# Design review: a nanobody against a bacterial Roadblock/LAMTOR2 domain protein

The starting design is a nanobody (VHH) that sets its CDR2 and CDR3 against the strands of a bacterial Roadblock/LAMTOR2 domain-containing protein. The target sequence may cover just one domain of that protein.

Target: MERVKELLEAMKEEMPGFVAAALVEKEEGLTVAEARHDPDYDIAITSAYSVELMRAQERALLALGEPESDAEILGITPKFYFFTAPLSGTSFYLHVVLAKEKGTLGLLFAYLKKYNRLLSQALIQWQSA

Starting design: QVQLQESGGGLVQAGDSLRLSCTTSGSTSNIIATGWFRQAPGEEREFGASILRSGLLLYADSVKGRFTISRDNAKNTVYLQMNSLKAEDTAVYYCAAVDPRISFGLNEPSYWGQGTQVTVSS

Predicted complex (target, then binder):
């Protein structure tokens, strides 16, 4: 878990507009690790609701005959992006909150793809040890 | 309301084993995680291990491979088996539980036990 916490802190330092990120267990919606740029931002609230959104999307994919597809959800509000994605091969979602800044979604998706891969690898290695 | 009672603490030598127990009582049907934290004198309380209702086990890196968390649902008890104990394992060990109606994360458990002292002498 120390490697996972280091990666979440690296996201905080590297990603423009970073507000908070959480590692969320899929079955119970429990936040098991987090990093906050704003210490008053309670990411556990939005992360709990993001699990419900992911479940609804996964049910829709099952109904469409795509049960093995990994869904990712991007919520867009006037001030924030709310990103949620599975960490493949693990029991976890990554949930990230970013304040909108001058920049592109392409850059944000590149960072999110990088950290999804790094976090997934760290968790798989930790669970196997 | 949920009550947590730890037991099994004590004084042991480095290399010894010790098993802690945490018995839960009260309105426990909404508990999604039960686990152990520890606090050495003058330090912040730190996560040790947890078992989720789903069966997922989580360990801090400092105890992984030496500590094993388990539960007996018939007895409403969660155990922490601590093997190969070291002087740095000396701390007050707290049982904690998460009820999602109260809190959402392991970093802010909903309920705490009173703690049990574990002292490891070299």
């Amino acid at each position: 878990m120390e490697r996972v916490k280091e990666l979440l802190e690296a996201m905080k330092e590297e990603m423009p507009g970073f507000v908070a990120a959480a590692l969320v267990e899929k079955e119970e919606g429990l936040t098991v690790a987090e990093a906050r740029h704003d210490p008053d931002y309670d990411i556990a609230i939005t992360s709990a609701y993001s699990v419900e959104l992911m479940r609804a999307q996964e049910r829709a994919l099952l109904a469409l005959g795509e049960p093995e597809s990994d869904a990712e959800i991007l919520g867009i509000t006037p001030k924030f992006y709310f990103f949620t994605a599975p960490l493949s091969g693990t029991s976890f979602y990554l949930h990230v909150v970013l304040a909108k800044e001058k920049g592109t979604l392409g850059l944000l998706f590149a960072y999110l793809k990088k950290y999804n891969r790094l976090l997934s690898q760290a968790l798989i290695q930790w669970q196997s040890a | 309301q949920v009550q947590l009672q730890e037991s099994g603490g004590g004084l042991v030598q480095a290399g010894d084993s010790l098993r802690l127990s945490c018995t839960t009582s009260g309105s426990t049907s909404n508990i999604i995680a039960t686990g152990w934290f520890r606090q050495a004198p003058g330090e912040e309380r730190e996560f040790g291990a947890s078992i989720l209702r789903s069966g997922l086990l989580l360990y801090a890196d400092s105890v992984k491979g030496r500590f094993t968390i388990s539960r007996d649902n018939a007895k409403n008890t969660v155990y922490l088996q601590m093997n190969s104990l070291k002087a740095e394992d000396t701390a007050v060990y707290y049982c904690a539980a998460v009820d999602p109606r109260i809190s959402f994360g392991l970093n802010e458990p909903s309920y705490w036990g009173q703690g049990t002292q574990v002292t490891v002498s070299s």

All structures and binding effects described here are predicted, not measured. Residues are numbered sequentially along each chain, without an antibody numbering scheme.

In CDR3, F104 and L106 form backbone-to-backbone hydrogen bonds with target strand residue T31. In CDR2, L52, L56 and L58 cover target E25, L30, V32, F92 and W126, while R53 forms a salt bridge with target E28. I32 of CDR1 rests on target E28 and L30, and framework residues D61 and K64 reach the two ends of the target chain. Each variant is compared with the reference, the best design so far.

## 1. L56M

Per the model, L56M probably leaves recognition of the target intact. This CDR2 leucine lies against target F92, and methionine keeps that contact while also reaching target E25. Elsewhere, binder D61 and K64 lose their packing against target M1 and A129, respectively. A flexible hydrophobic side chain of similar size appears to be an even trade, and the starting design remains the reference.

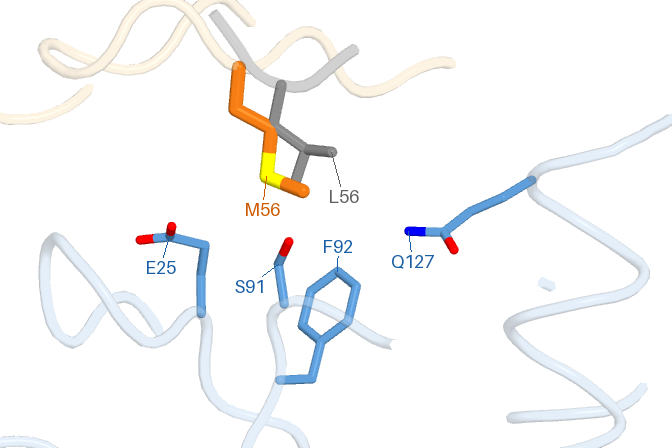
L56M is shown with the old side chain in gray, the new one in orange, and target E25, S91, F92 and Q127 in blue. In every panel, a dashed line is a polar contact in that particular model; the description keeps to bonds found in a majority of the models.

## 2. L57I and L58G

Once L57I and L58G are made, the predicted interaction is severely undermined. In the reference CDR2, L57 only grazes target W126, whereas L58 sits against both V32 and W126 of the target. The variant cannot be placed reliably. Removing the L58 side chain from a hydrophobic patch is the likelier cause, though the two mutations are not separated. Neither is kept.

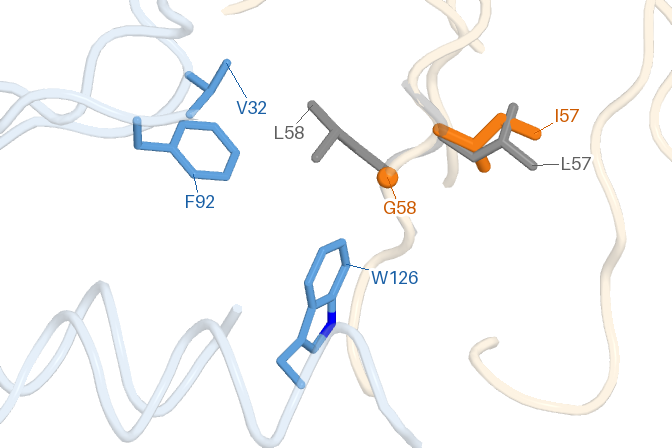
L57I and L58G are overlaid on the reference pose beside target V32, F92 and W126.

## 3. S54Y

With S54Y, predicted binding suffers greatly. This CDR2 serine fits against target loop residue E27 and makes a backbone hydrogen bond with target E28. No trustworthy pose emerges for the tyrosine variant, so one can only infer that its ring is too large for so close an approach. Serine stays.

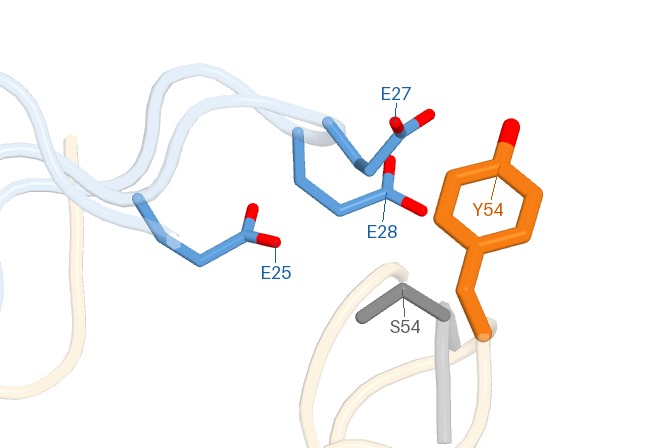
S54Y is superimposed on the reference pose near target E25, E27 and E28.

## 4. G105S

Per the model, G105S probably enhances recognition of the target. The glycine lies between the two CDR3 residues that pair with target T31, and it only brushes target L30 and T31. Serine adds a faint contact with target A44, while binder V98 loses its packing against target L30.

These small shifts do not explain the gain well. Replacing a flexible glycine may steady the paired backbone. The G105S variant becomes the reference.

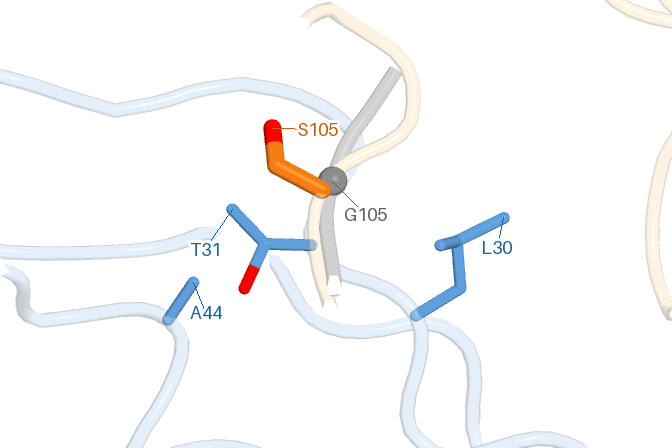
G105S is shown with target L30, T31 and A44.

## 5. L52K

Once L52K is made, the modelled interaction is badly weakened. Leucine at this CDR2 position contacts target E25 and L30, and the lysine variant yields no dependable pose. The nearby glutamate might seem to invite a positive charge, but the result suggests that nonpolar cover for target L30 matters more. The reference is unchanged.

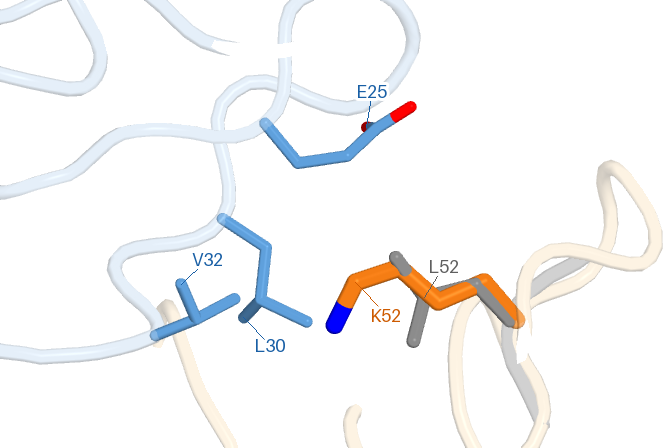
L52K is overlaid on the reference pose with target E25, L30 and V32.

## 6. F104R

As for F104R, predicted binding improves. This CDR3 phenylalanine lies against target A44, I45 and A48. Arginine retains the contact with target A48 and the backbone pairing with T31, and trades the other packing for a hydrogen bond to the backbone of target E28.

Its long aliphatic stem can still pack, and its positive tip plausibly suits the acidic loop carrying target E27 and E28. F104R joins G105S in the reference.

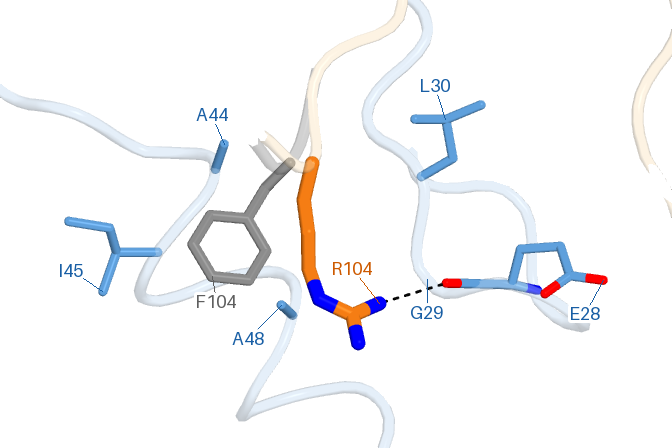
F104R is shown among target E28, G29, L30, A44, I45 and A48.

## 7. R53L and S54N

Per the model, R53L with S54N probably impairs recognition of the target. In CDR2, leucine still touches target E28 but cannot reproduce the arginine's salt bridge. Asparagine keeps the serine's contact with target E27 and adds hydrogen bonds to target E25 and E27. The new bonds may fail to repay the lost charge pair, although either mutation could be responsible. Both are dropped.

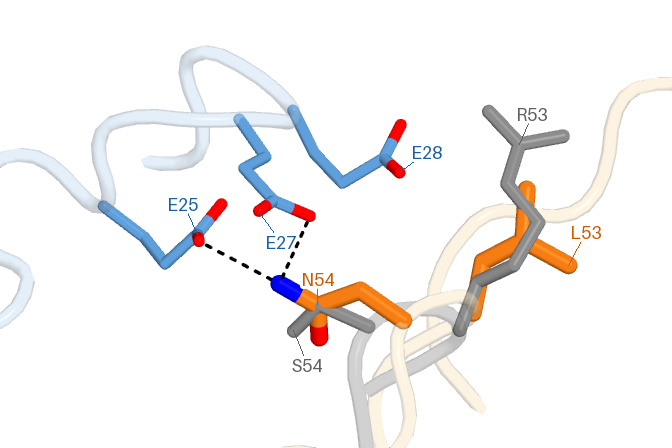
R53L and S54N appear beside target E25, E27 and E28.

## 8. L106K

Once L106K is made, the computed interaction is sharply undermined. Lysine preserves the CDR3 leucine's contacts with target L30 and V32 and its backbone pairing with target T31. Elsewhere, binder S54 gains a backbone hydrogen bond to target E28, and a salt bridge that the reference makes between binder E108 and target R36 disappears.

The local partners are the same, but a charged side chain now lies on two hydrophobic residues, probably at a cost in lost hydration. Leucine is retained.

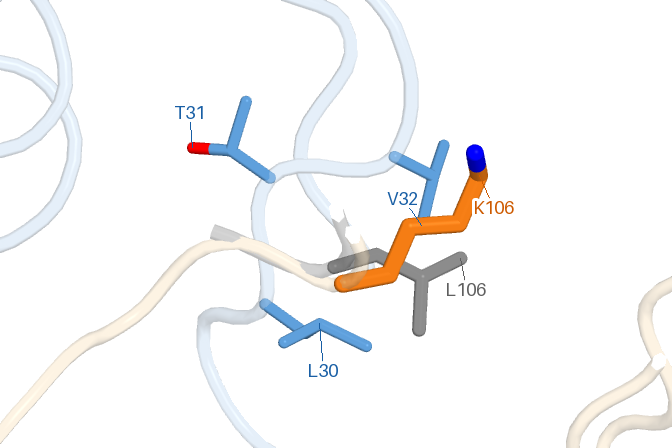
L106K is shown with target L30, T31 and V32.

## 9. L52R and R104W

With L52R and R104W together, predicted binding suffers heavily. The mutations replace the leucine touching target E25 and L30 and the arginine that bonds to the target E28 backbone and touches A48. No reliable complex shows what the new residues do. The resemblance to L52K points toward a charge at binder position 52 as the problem, but the tryptophan's effect is unknown. Neither goes forward.

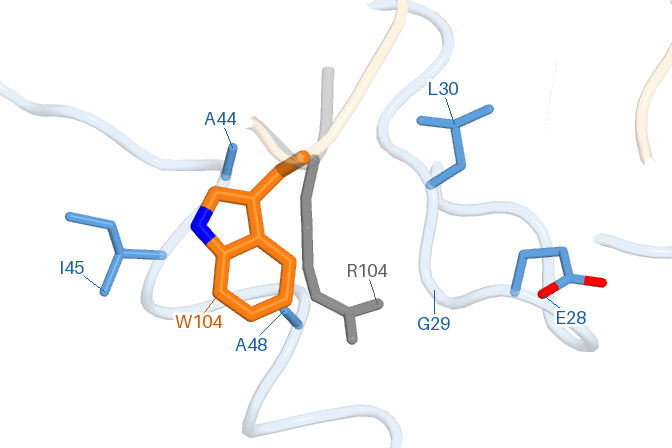
R104W is superimposed on the reference pose among target E28, G29, L30, A44, I45 and A48.

## 10. L106F

Per the model, L106F probably impairs recognition of the target severely. Phenylalanine keeps the backbone pairing with target T31 and the contact with L30, but loses target V32. Hydrophobicity alone seems insufficient here: a flat ring may fit the two aliphatic target side chains less well than branched leucine does. The reference stands.

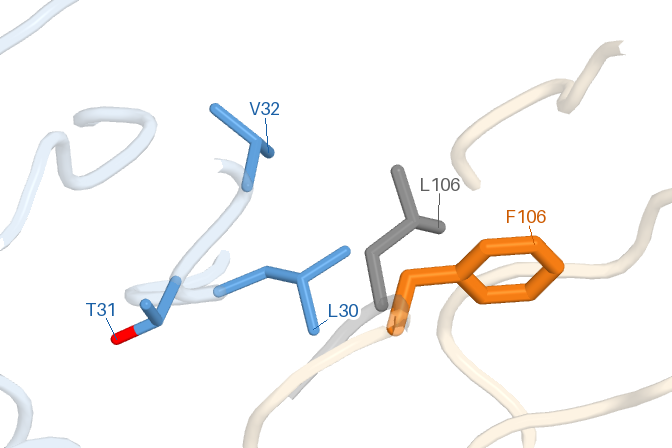
L106F appears next to target L30, T31 and V32.

## 11. L56W

Once L56W is made, the predicted interaction is greatly weakened. Tryptophan extends the leucine's contact with target F92 to target S91 and Q127, but binder D61 loses its hydrogen bond to target W126. Since methionine is tolerated here, the rigid bulk of the indole may be disturbing how the neighbouring framework sits. The mutation is discarded.

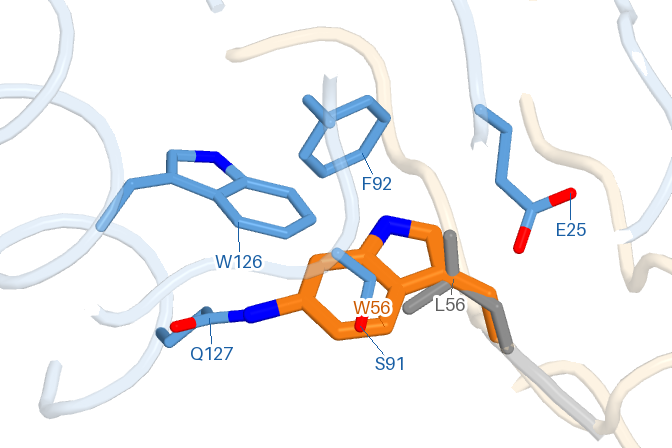
L56W is shown with target E25, S91, F92, W126 and Q127.

## 12. L58F and S105L

In the case of L58F with S105L, computed binding suffers. Phenylalanine adds target F92 to the leucine's contacts with V32 and W126. In CDR3, the new leucine settles against target T31 and A44, which serine only skims.

Meanwhile, binder D61 loses both its packing against target M1 and its hydrogen bond to target W126, and binder E108 comes close to the like-charged target E34. Disruption at the framework may outweigh the added packing, but neither mutation can be singled out. The reference keeps L58 and S105.

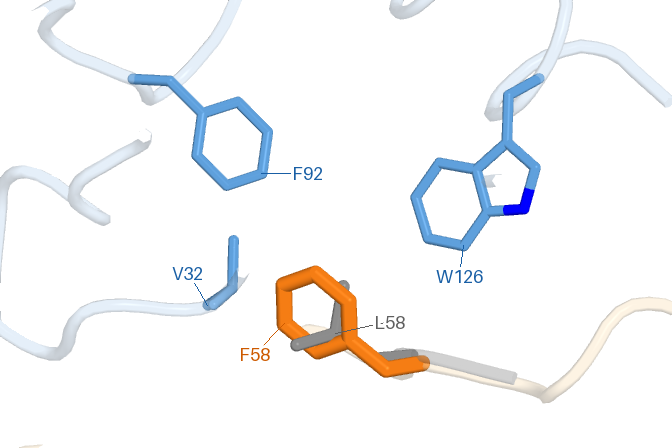
L58F appears beside target V32, F92 and W126.

## 13. L58W and L106H

Per the model, L58W with L106H probably impairs recognition of the target. Tryptophan spreads beyond target V32 and W126 to M1, L23, F92 and L123. Histidine retains the contacts of binder L106 and adds a hydrogen bond to the target V32 backbone. Binder S54 and L56 gain contacts with target E28 and E25, respectively, and binder K64 swaps packing for a hydrogen bond at target A129.

This richer set of contacts does not explain the decline. A polar ring at binder position 106 or crowding at 58 could each contribute. Neither mutation is kept.

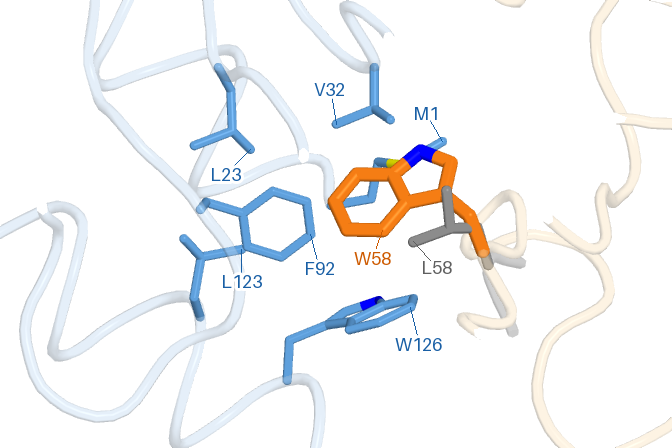
L58W is shown among target M1, L23, V32, F92, L123 and W126.

## 14. Y59R and L106N

Once Y59R and L106N are made, the modelled interaction is undermined. The CDR2 tyrosine scarcely reaches target M1 and W126, while arginine makes a backbone hydrogen bond with that tryptophan. Asparagine keeps the leucine's contacts with target L30, T31 and V32. Binder S54, L56 and V98 gain contacts, but binder E108 loses its salt bridge with target R36.

As with L106K, a polar group on a hydrophobic patch is a plausible cause, though Y59R may share the responsibility. The reference is unchanged.

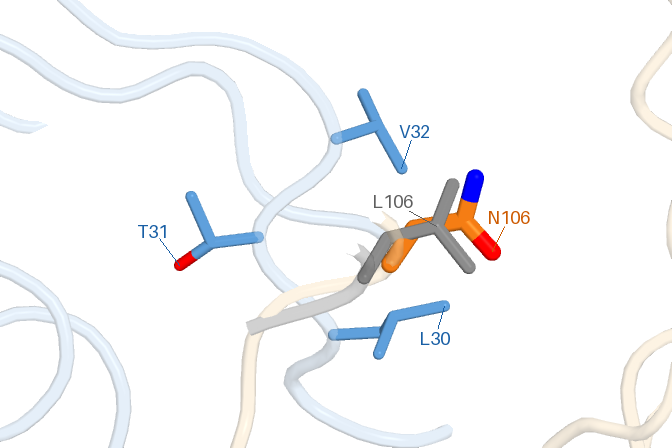
L106N is shown with target L30, T31 and V32.

## 15. S105A

With S105A, predicted binding is essentially unaffected. Alanine keeps the light contacts with target L30 and T31 and loses the one with A44. The serine hydroxyl therefore seems dispensable, which fits the idea that G105S helps by replacing glycine. Serine remains in the reference.

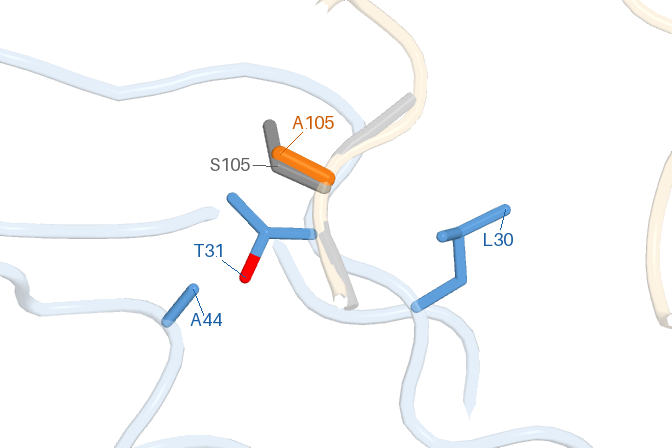
S105A appears near target L30, T31 and A44.

## 16. Y59F and S105Y

Per the model, Y59F with S105Y probably enhances recognition of the target. Binder F59 stays as peripheral to target M1 and W126 as the tyrosine it replaces. Binder Y105 turns the serine's glancing contacts into packing against target T31, E34, D42 and A44. It also forms hydrogen bonds with target D42 and the backbone of I43 and A44, where a helix begins.

A ring that spans the gap and anchors its hydroxyl at the helix is the likeliest explanation, although no variant isolates it from Y59F. The gain comes despite binder E108 approaching the similarly charged target E34. Both mutations are carried forward.

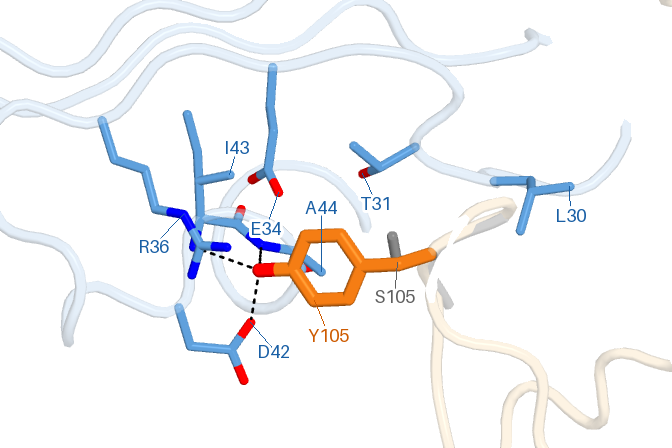
S105Y is shown with target L30, T31, E34, R36, D42, I43 and A44.

## The final design

The best design overall carries Y59F, F104R and G105Y, the last reached by way of serine. Its predicted binding is far better than that of the starting design, and its interface is modelled with confidence.

Final design: QVQLQESGGGLVQAGDSLRLSCTTSGSTSNIIATGWFRQAPGEEREFGASILRSGLLLFADSVKGRFTISRDNAKNTVYLQMNSLKAEDTAVYYCAAVDPRISRYLNEPSYWGQGTQVTVSS

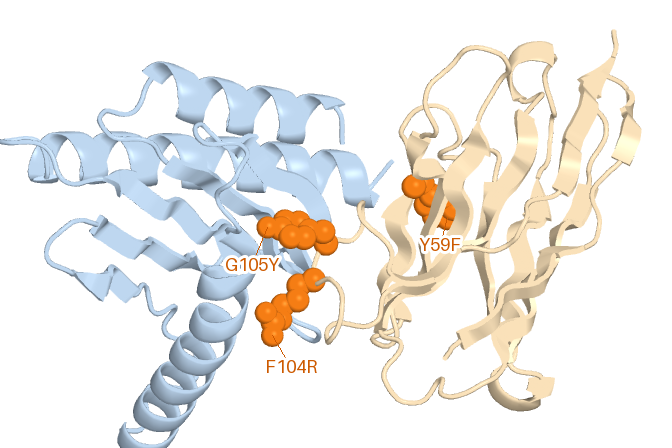
The whole complex is shown with the target in pale blue, the binder in pale orange, and the side chains changed by Y59F, F104R and G105Y as orange spheres.

## What this target wants from a binder

The predictions favor a hydrophobic core of moderately sized side chains, with binder L52, L56, L58 and L106 covering target L30, V32, F92 and W126. Methionine is tolerated at binder position 56, but every variant that replaces one of the other three leucines fares worse, some with a second mutation present.

In CDR3, they favor backbone pairing of positions 104 and 106 with target T31. Arginine is preferred to phenylalanine at 104, although its hydrogen bond to target E28 is absent from the final complex and may not be the reason. Tyrosine at binder position 105, tested alongside Y59F, extends the interface to target D42 and the adjoining helix. Around the edge, the favored designs keep binder R53 and a small S54 at the acidic target loop, and binder D61 bonded to target W126.

The predictions argue against positive charge at binder position 52, polar or aromatic replacements at 106, and large rings at 54 and 56. Paired mutations also cast doubt on glycine or aromatics at 58. Extra contacts alone are a poor guide, since several variants touch more of the target and are still predicted to bind less well.